The binder covers a patch on a UBC core domain-containing protein from a eukaryote, where a strand near the target's N terminus lies beside a largely hydrophobic helix face. It is a nanobody that reaches this patch mainly through its CDR3 loop.

Target sequence: MTDVTLYGPPDTDYSGGLFIAILTFTKDYPFEPPTMCFQSRMWHPNIYKDGKVCISILHKPEEDDMGYEHIDERWSPAQSVHSVLLSVIGMLGSPNDESPANVDAAKMLREDRKAYKREVQRCVERSLEM

Starting nanobody: QVKLQQSGGGLVQPGGSLRLSCAASESVDLYYIIGWYRQAPGNQRELVATISDDGSTNYADSVKGRFTISRDNAKNTVYLQMNNLEPGDTAVYYCNLRIFLNGVIVIEYWGQGTQVTVSS

Folding the sequences together gives this model.
């Protein structure tokens, strides 16, 4: 189990946040990806409401039912903790709302961007009260 | 994934010495800080010593002058030399590795823990 602290990147709506996440590895790692779960409350189309991160690099190529496009990088044994975390940073600035883990956040981003920013700002503020 | 393997604990009399080791499964090409923490029963885990990538060290007041943290980069191993041990040093000692990535990510790894017992 690996602890990760992620400071909200300055060029995203998450700027100023201090988010805590955990990576969990099975005995089949690196042939299977780790799972990543935020302990801090997050609001993002590609993060489940319970904090579990859902992005292409955490899925093997044979998991096509996740809606990832062919060009999206998938898990392979050559990937690393660093590549996963860099992909998470990219996800925060470029959400994929076509097959969201949090359908409410995806709908909000698409239809009411101001409301989306308010929810993210609440997450940022809450992350600092820990 | 980096794994941290600890060794070197045990039972020692007051005034004695022990050397703890923490071996990392791979080298790290990013800025990092390695530290030793300890936790006695009923207490919170507390920082003992750190050594950063550039060799800078920091010590808790309770161990300053008695403990020395050092690093052998060729072996990916960090040591804690503990001298003049006191009963109050009895605890489980944990090594911790913090890796800093992309200016915004801190990755933490923990060793399995090593018991140190100081008693007559």
């Amino acid at each position: 189990m690996t602890d990760v602290t992620l400071y909200g990147p300055p060029d995203t709506d998450y700027s100023g946040g201090l988010f805590i996440a955990i990576l969990t590895f099975t005995k089949d790692y690196p042939f299977e990806p780790p799972t990543m779960c935020f302990q801090s409350r997050m609001w993002h189309p590609n993060i489940y409401k319970d904090g579990k991160v859902c992005i292409s690099i955490l899925h093997k190529p044979e998991e096509d039912d996740m809606g990832y496009e062919h060009i999206d990088e998938r898990w392979s044994p050559a990937q690393s903790v660093h590549s996963v975390l860099l992909s998470v940073i990219g996800m925060l600035g470029s959400p994929n709302d076509e097959s969201p883990a949090n359908v409410d956040a995806a709908k909000m981003l698409r239809e009411d961007r101001k409301a989306y920013k308010r929810e993210v700002q609440r997450c940022v503020e809450r992350s600092l009260e820990m | 994934q980096v794994k941290l393997q600890q060794s070197g604990g045990g039972l020692v009399q007051p005034g004695g010495s022990l050397r703890l080791s923490c071996a990392a499964s791979e080298s790290v090409d990013l800025y990092y800080i390695i530290g030793w923490y300890r936790q006695a029963p009923g207490n919170q885990r507390e920082l003992v010593a750190t050594i950063s990538d550039d060799g800078s060290t920091n010590y808790a007041d309770s161990v300053k002058g008695r403990f020395t943290i050092s690093r052998d980069n060729a072996k990916n191993t960090v040591y804690l030399q503990m001298n003049n041990l006191e009963p109050g040093d009895t605890a489980v000692y944990y090594c911790n590795l913090r890796i800093f990535l992309n200016g915004v990510i801190v990755i933490e790894y923990w060793g399995q823990g090593t018991q140190v017992t100081v008693s007559s």

Numbering runs sequentially along each chain, with no antibody scheme. All structures and outcomes here are computed, and none has been tested experimentally. Each variant is compared with its parent, the best design so far.

## Proline at 99

Binder Ile99 grazes target His82, while Leu101 rests on His82 and Leu86, Ile107 on Leu85, and Tyr109 on Thr2. Does I99P/L101I/I107L/Y109W improve recognition of the target?

No, predicted recognition worsens sharply, and no reliable pose emerges. Proline may distort CDR3, though any of the substitutions could be responsible.

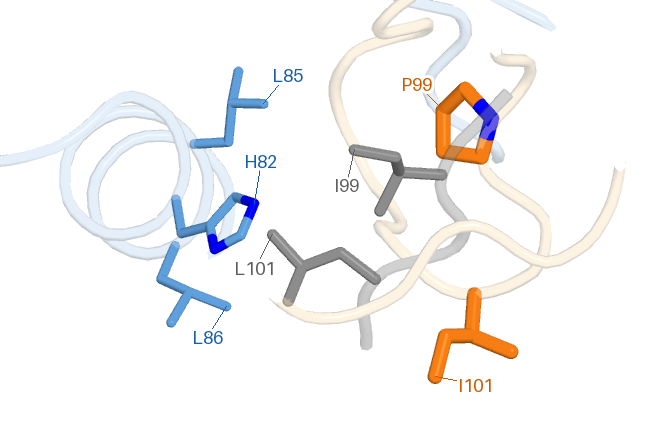
L101I/I99P on the parent's pose near target His82, Leu85 and Leu86, with old side chains gray, new ones orange and target residues blue. Dashes in these pictures mark polar contacts in a single prediction; the text counts only contacts that most of the models share.

## Aromatics facing the helix

Binder Leu30, Leu101 and, faintly, Ile99 meet target His82, while Ile105 covers Leu85 and Ile89. What happens to binding with L30F/I99L/L101F/I105L?

It is predicted to get much weaker, with no dependable placement. The side chains stay hydrophobic, so their shape or bulk may be the problem.

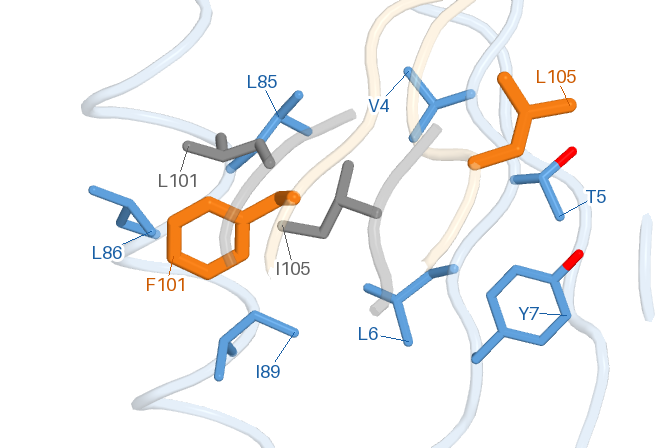
I105L/L101F on the parent's pose near target Leu6, Leu85, Leu86 and Ile89.

## Polar residues along the strand

Binder Val104, Val106 and Glu108 form backbone hydrogen bonds with target Tyr7, Thr5 and Asp3, pairing like neighboring strands of a sheet. Val104 also touches Tyr7 and Ile89, and Tyr109 touches Thr2. What happens when the binder carries V104E/V106S/E108H/Y109T?

Predicted binding deteriorates greatly, leaving the pose uncertain. Backbone bonds can still depend on side chains: valine favors an extended strand, so losing these valines may loosen the pairing.

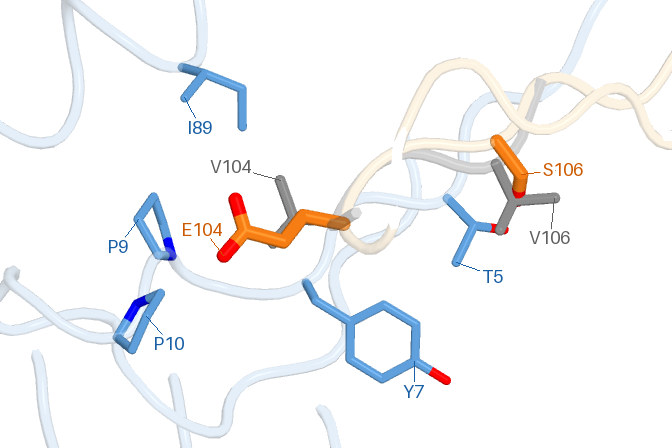
V104E/V106S beside target Thr5, Tyr7, Pro9 and Ile89.

## Swapping isomers

Binder Leu30 contacts target His82, Asn102 contacts Leu86, and Ile105 and Ile107 share Leu85. Does L30I/N102G/I105L/I107L damage the interface?

Yes, modelled binding suffers badly, and no convincing complex forms. Leucine lacks isoleucine's strand-favoring branch at the beta carbon, and glycine adds flexibility; either could matter.

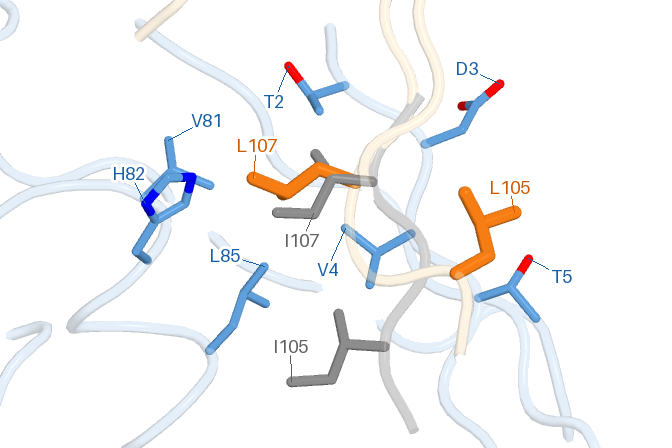
I107L/I105L on the parent's pose near target Val4, Val81 and Leu85.

## Hydroxyls and a lysine

Binder Ile105 and Ile107 lie against the target helix, Glu108 sits near the like-charged target Asp3, and Tyr109 meets Thr2. Is I105T/I107Y/E108K/Y109T likely to make the binder stickier?

No, it is predicted to be far less sticky and has no trustworthy pose. Lysine could relieve the repulsion, but polar or oversized groups facing the helix may cost more.

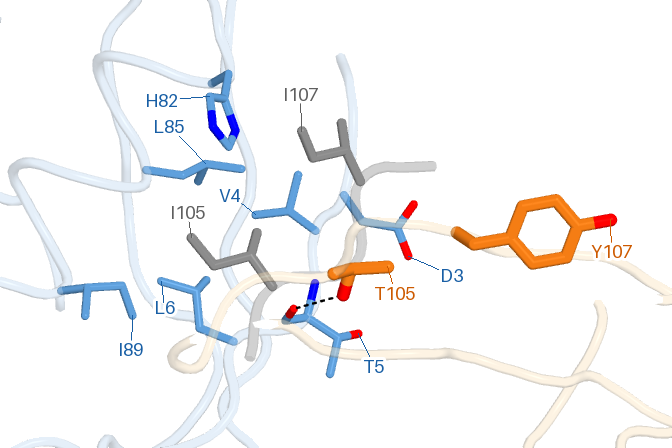
I105T/I107Y near target Val4, Leu6, Leu85 and Ile89.

## Valines to isoleucines

Binder Val104 and Val106 pair with target Tyr7 and Thr5, Asn102 touches Leu86, and Arg98 has no lasting contact. Does binding get worse or better with R98K/N102R/V104I/V106I?

Better, the prediction says, and this variant becomes the parent. The backbone bonds persist, Arg102 still meets Leu86, Ile104 additionally reaches target Pro9, and binder Ile105 picks up Leu6. Isoleucine plausibly adds nonpolar surface while preserving the strand, though no substitution can be credited alone.

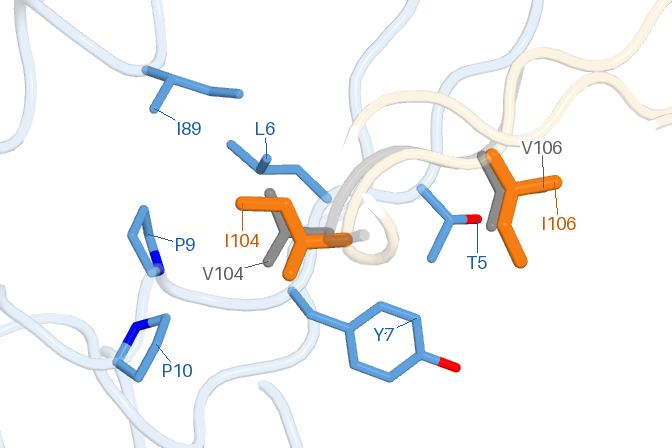
V104I/V106I beside target Thr5, Tyr7, Pro9 and Ile89.

## Trimming side chains

Binder Ile105 now touches target Leu6, Leu85 and Ile89, and Ile99 skims His82. In CDR1, Tyr31 and Ile34 make no steady contact. Does Y31P/I34T/I99V/I105V improve recognition?

Yes, computed recognition improves, making this the new parent. Val105 keeps only Ile89, Val99 still skims His82, and binder Leu101 leaves it. Binder Gln1 gains a hydrogen bond to target Thr2 and contact with Tyr29. The binder may seat slightly differently, but these mixed changes do not clearly explain the gain.

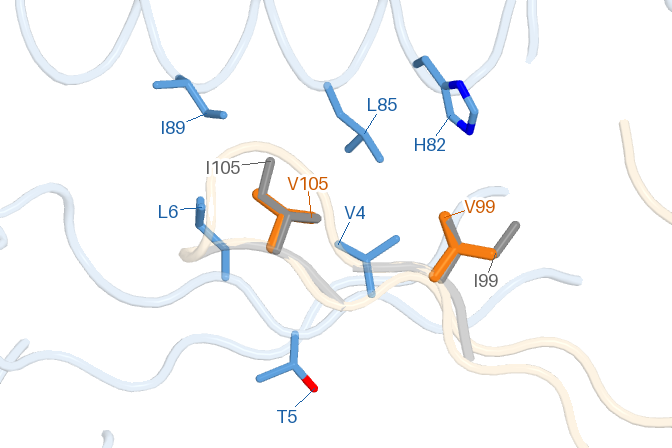
I105V/I99V near target Leu6, His82, Leu85 and Ile89.

## Revisiting earlier residues

Binder Ile104 touches target Tyr7, Pro9 and Ile89, Ile106 pairs with Thr5, Val99 brushes His82, and Asp53 has no regular partner. What happens with D53N/V99I/I104V/I106V?

Predicted binding gets weaker. The backbone bonds survive and binder Val105 gains target Leu6, but Val104 misses Pro9 and binder Gln1 loses Tyr29. This is consistent with isoleucine's extra reach helping at 104.

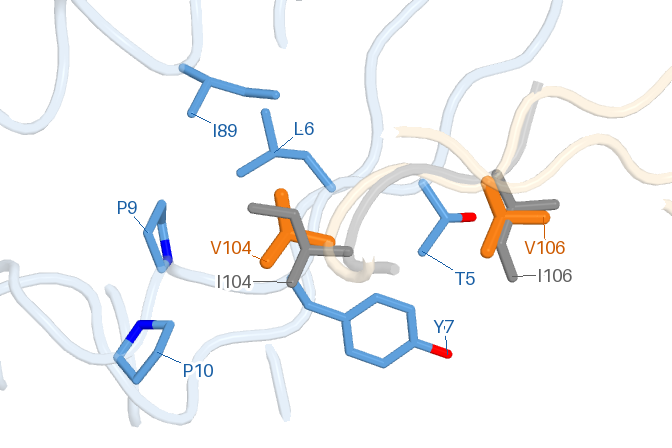
I104V/I106V beside target Thr5, Tyr7, Pro9 and Ile89.

## Around target Ile89

Binder Arg102, Ile104 and Val105 all touch target Ile89, while Ile107 covers Val81 and Leu85. What happens when the binder carries R102Y/I104D/V105N/I107W?

Binding is expected to deteriorate severely, and the pose is unresolved. Aspartate and asparagine are costly to bury against hydrocarbon, and tryptophan may crowd the helix.

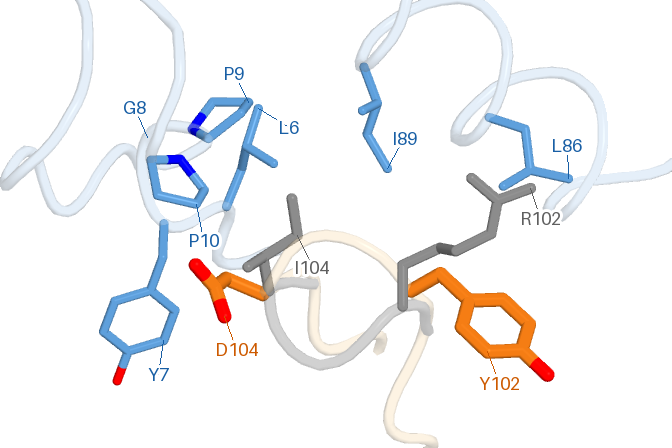
I104D/R102Y on the parent's pose near target Tyr7, Pro9, Leu86 and Ile89.

## A shorter acid

Binder Ile104, Ile106 and Glu108 pair with target Tyr7, Thr5 and Asp3, while Asp53 stays out of steady contact. Does D53N/I104V/I106V/E108D damage the interface?

Yes, predicted binding suffers heavily. The backbone bonds remain and the like-charge contact with Asp3 disappears, yet Val104 again misses Pro9. The similar variant with V99I in place of E108D falls less, so aspartate, a poor strand former, may add to the loss.

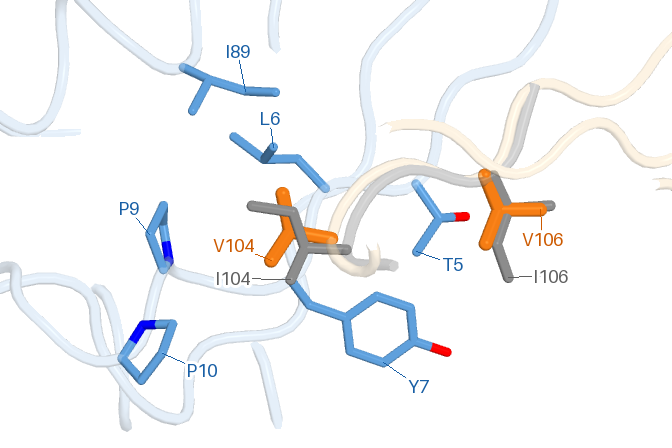
I104V/I106V next to target Thr5, Leu6, Tyr7 and Pro9.

## Serine at 101

Binder Leu101 lies on target Leu85 and Leu86, Arg102 on Leu86 and Ile89, and Ile104 and Glu108 follow the target strand. Is L101S/R102K/I104V/E108D likely to make the binder stickier?

No, it is modelled as much less sticky, without a credible pose. Serine would leave the target's leucines poorly covered, possibly compounding the changes along the strand.

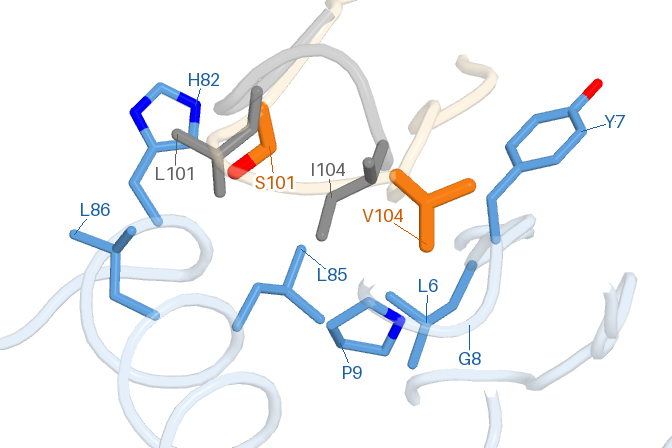
I104V/L101S on the parent's pose near target Tyr7, Pro9, Leu85 and Leu86.

## Reversing a charge

Binder Glu108 neighbors target Asp3, Leu30 touches His82, and Leu101 and Arg102 share Leu86. Does binding get worse or better with L30V/L101Y/R102K/E108R?

Much worse, by prediction. Arg108 forms a salt bridge with Asp3 and a hydrogen bond to target Thr5, and Tyr101 meets His82 and Leu86. However, Val30 loses contact and Lys102 only grazes Leu86. Binder Val105, Ile107 and Gln1 also lose their grip on Ile89, Val81 and the Thr2 hydrogen bond, respectively. The new charge pair apparently cannot repay the lost packing.

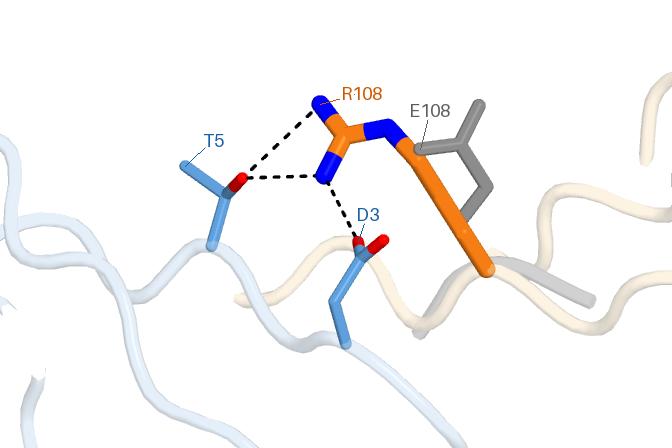
E108R beside target Asp3 and Thr5.

## Proline at 106

Binder Ile104 and Ile106 bond to the backbone of target Tyr7 and Thr5, Leu30 meets His82, and Tyr109 meets Thr2. Does L30N/I104V/I106P/Y109E improve recognition?

No, predicted recognition worsens, and the binder adopts a different pose. Val104 now hydrogen-bonds to Thr2, Pro106 rests on target Phe25, and Asn30 and Glu109 have no steady contacts. Proline lacks a backbone NH, which probably disrupts the original pairing.

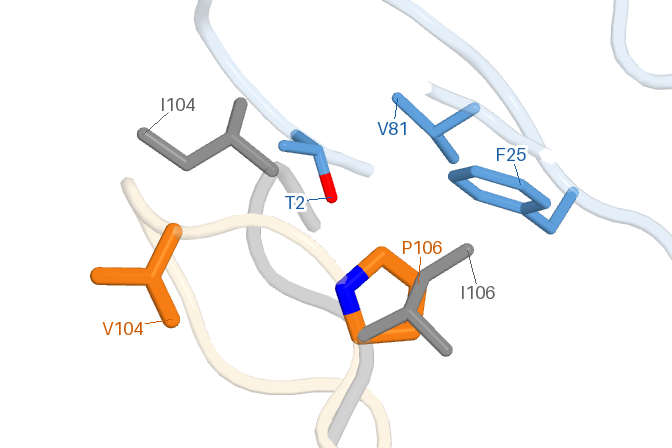
I104V/I106P near target Thr2, Phe25 and Val81, with the parent laid onto the variant's pose.

## Alanine and serine by the helix

Binder Arg102 and Val105 share target Ile89, while Leu30 touches His82 and Tyr109 touches Thr2. What happens with L30M/R102A/V105S/Y109N?

Computed binding gets far weaker, and no clear pose is found. Alanine and serine likely offer too little nonpolar surface to cover Ile89.

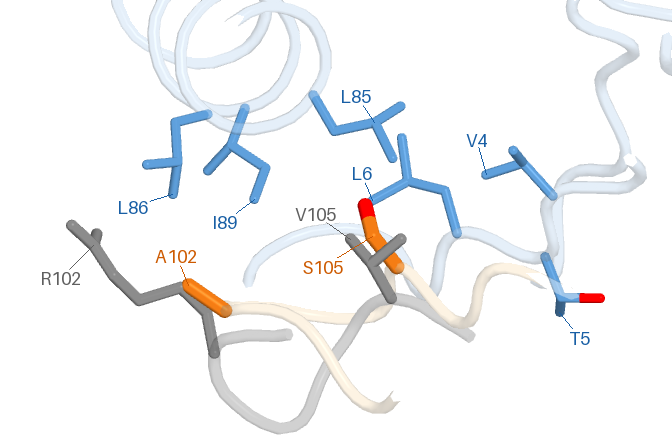
V105S/R102A on the parent's pose near target Leu85, Leu86 and Ile89.

## Methionine and leucines

Binder Leu101 and Ile107 both contact target Leu85, while Ile106 and Glu108 pair with Thr5 and Asp3. What happens when the binder carries L101M/I106L/I107L/E108K?

Predicted binding deteriorates markedly, with no reliable arrangement. As in the earlier I107L variants, hydrophobicity alone seems insufficient, perhaps because the strand needs beta-branched residues.

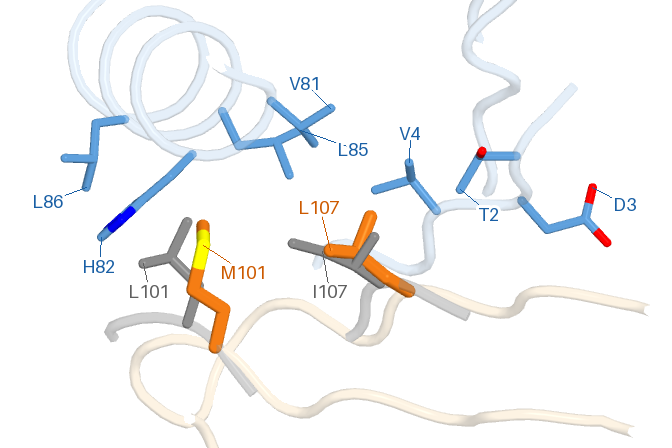
I107L/L101M near target Val81, His82, Leu85 and Leu86.

## What the predictions favor

The best design carries R98K/N102R/V104I/V106I plus Y31P/I34T/I99V/I105V. It is predicted to bind far better than the starting nanobody, although its modelled interface is only moderately certain.

Final nanobody: QVKLQQSGGGLVQPGGSLRLSCAASESVDLPYITGWYRQAPGNQRELVATISDDGSTNYADSVKGRFTISRDNAKNTVYLQMNNLEPGDTAVYYCNLKVFLRGIVIIEYWGQGTQVTVSS

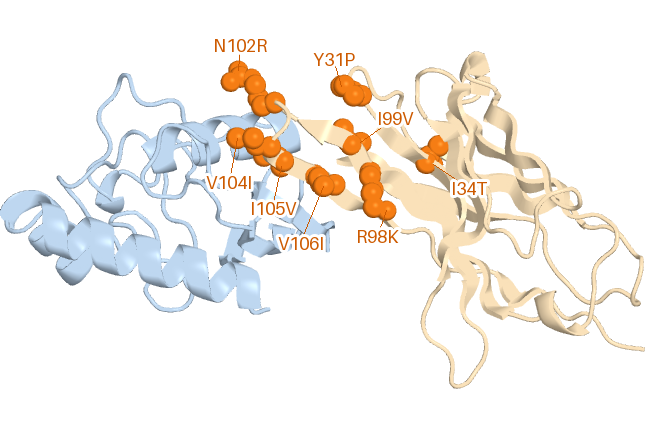
The final complex, with the target pale blue, the binder pale orange and side chains that differ from the start as orange spheres.

The predictions favor a CDR3 strand whose positions 104, 106 and 108 pair with target Tyr7, Thr5 and Asp3. Positions 104 to 107 suit beta-branched hydrophobic residues: Ile104 reaching Pro9, Val105 on Ile89, Ile106 along the strand, and Ile107 on Val81 and Leu85. Binder Leu101 and the long Arg102 side chain cover Leu86, while Leu30 meets His82 and Gln1 and Tyr109 meet Thr2.

Because substitutions always come in groups, the cautions are inferences. The predictions disfavor proline in the paired strand, polar residues at 104 and 105, leucine at 105 or 107, aromatics at 101 or 107, and trading helix packing for a salt bridge to Asp3.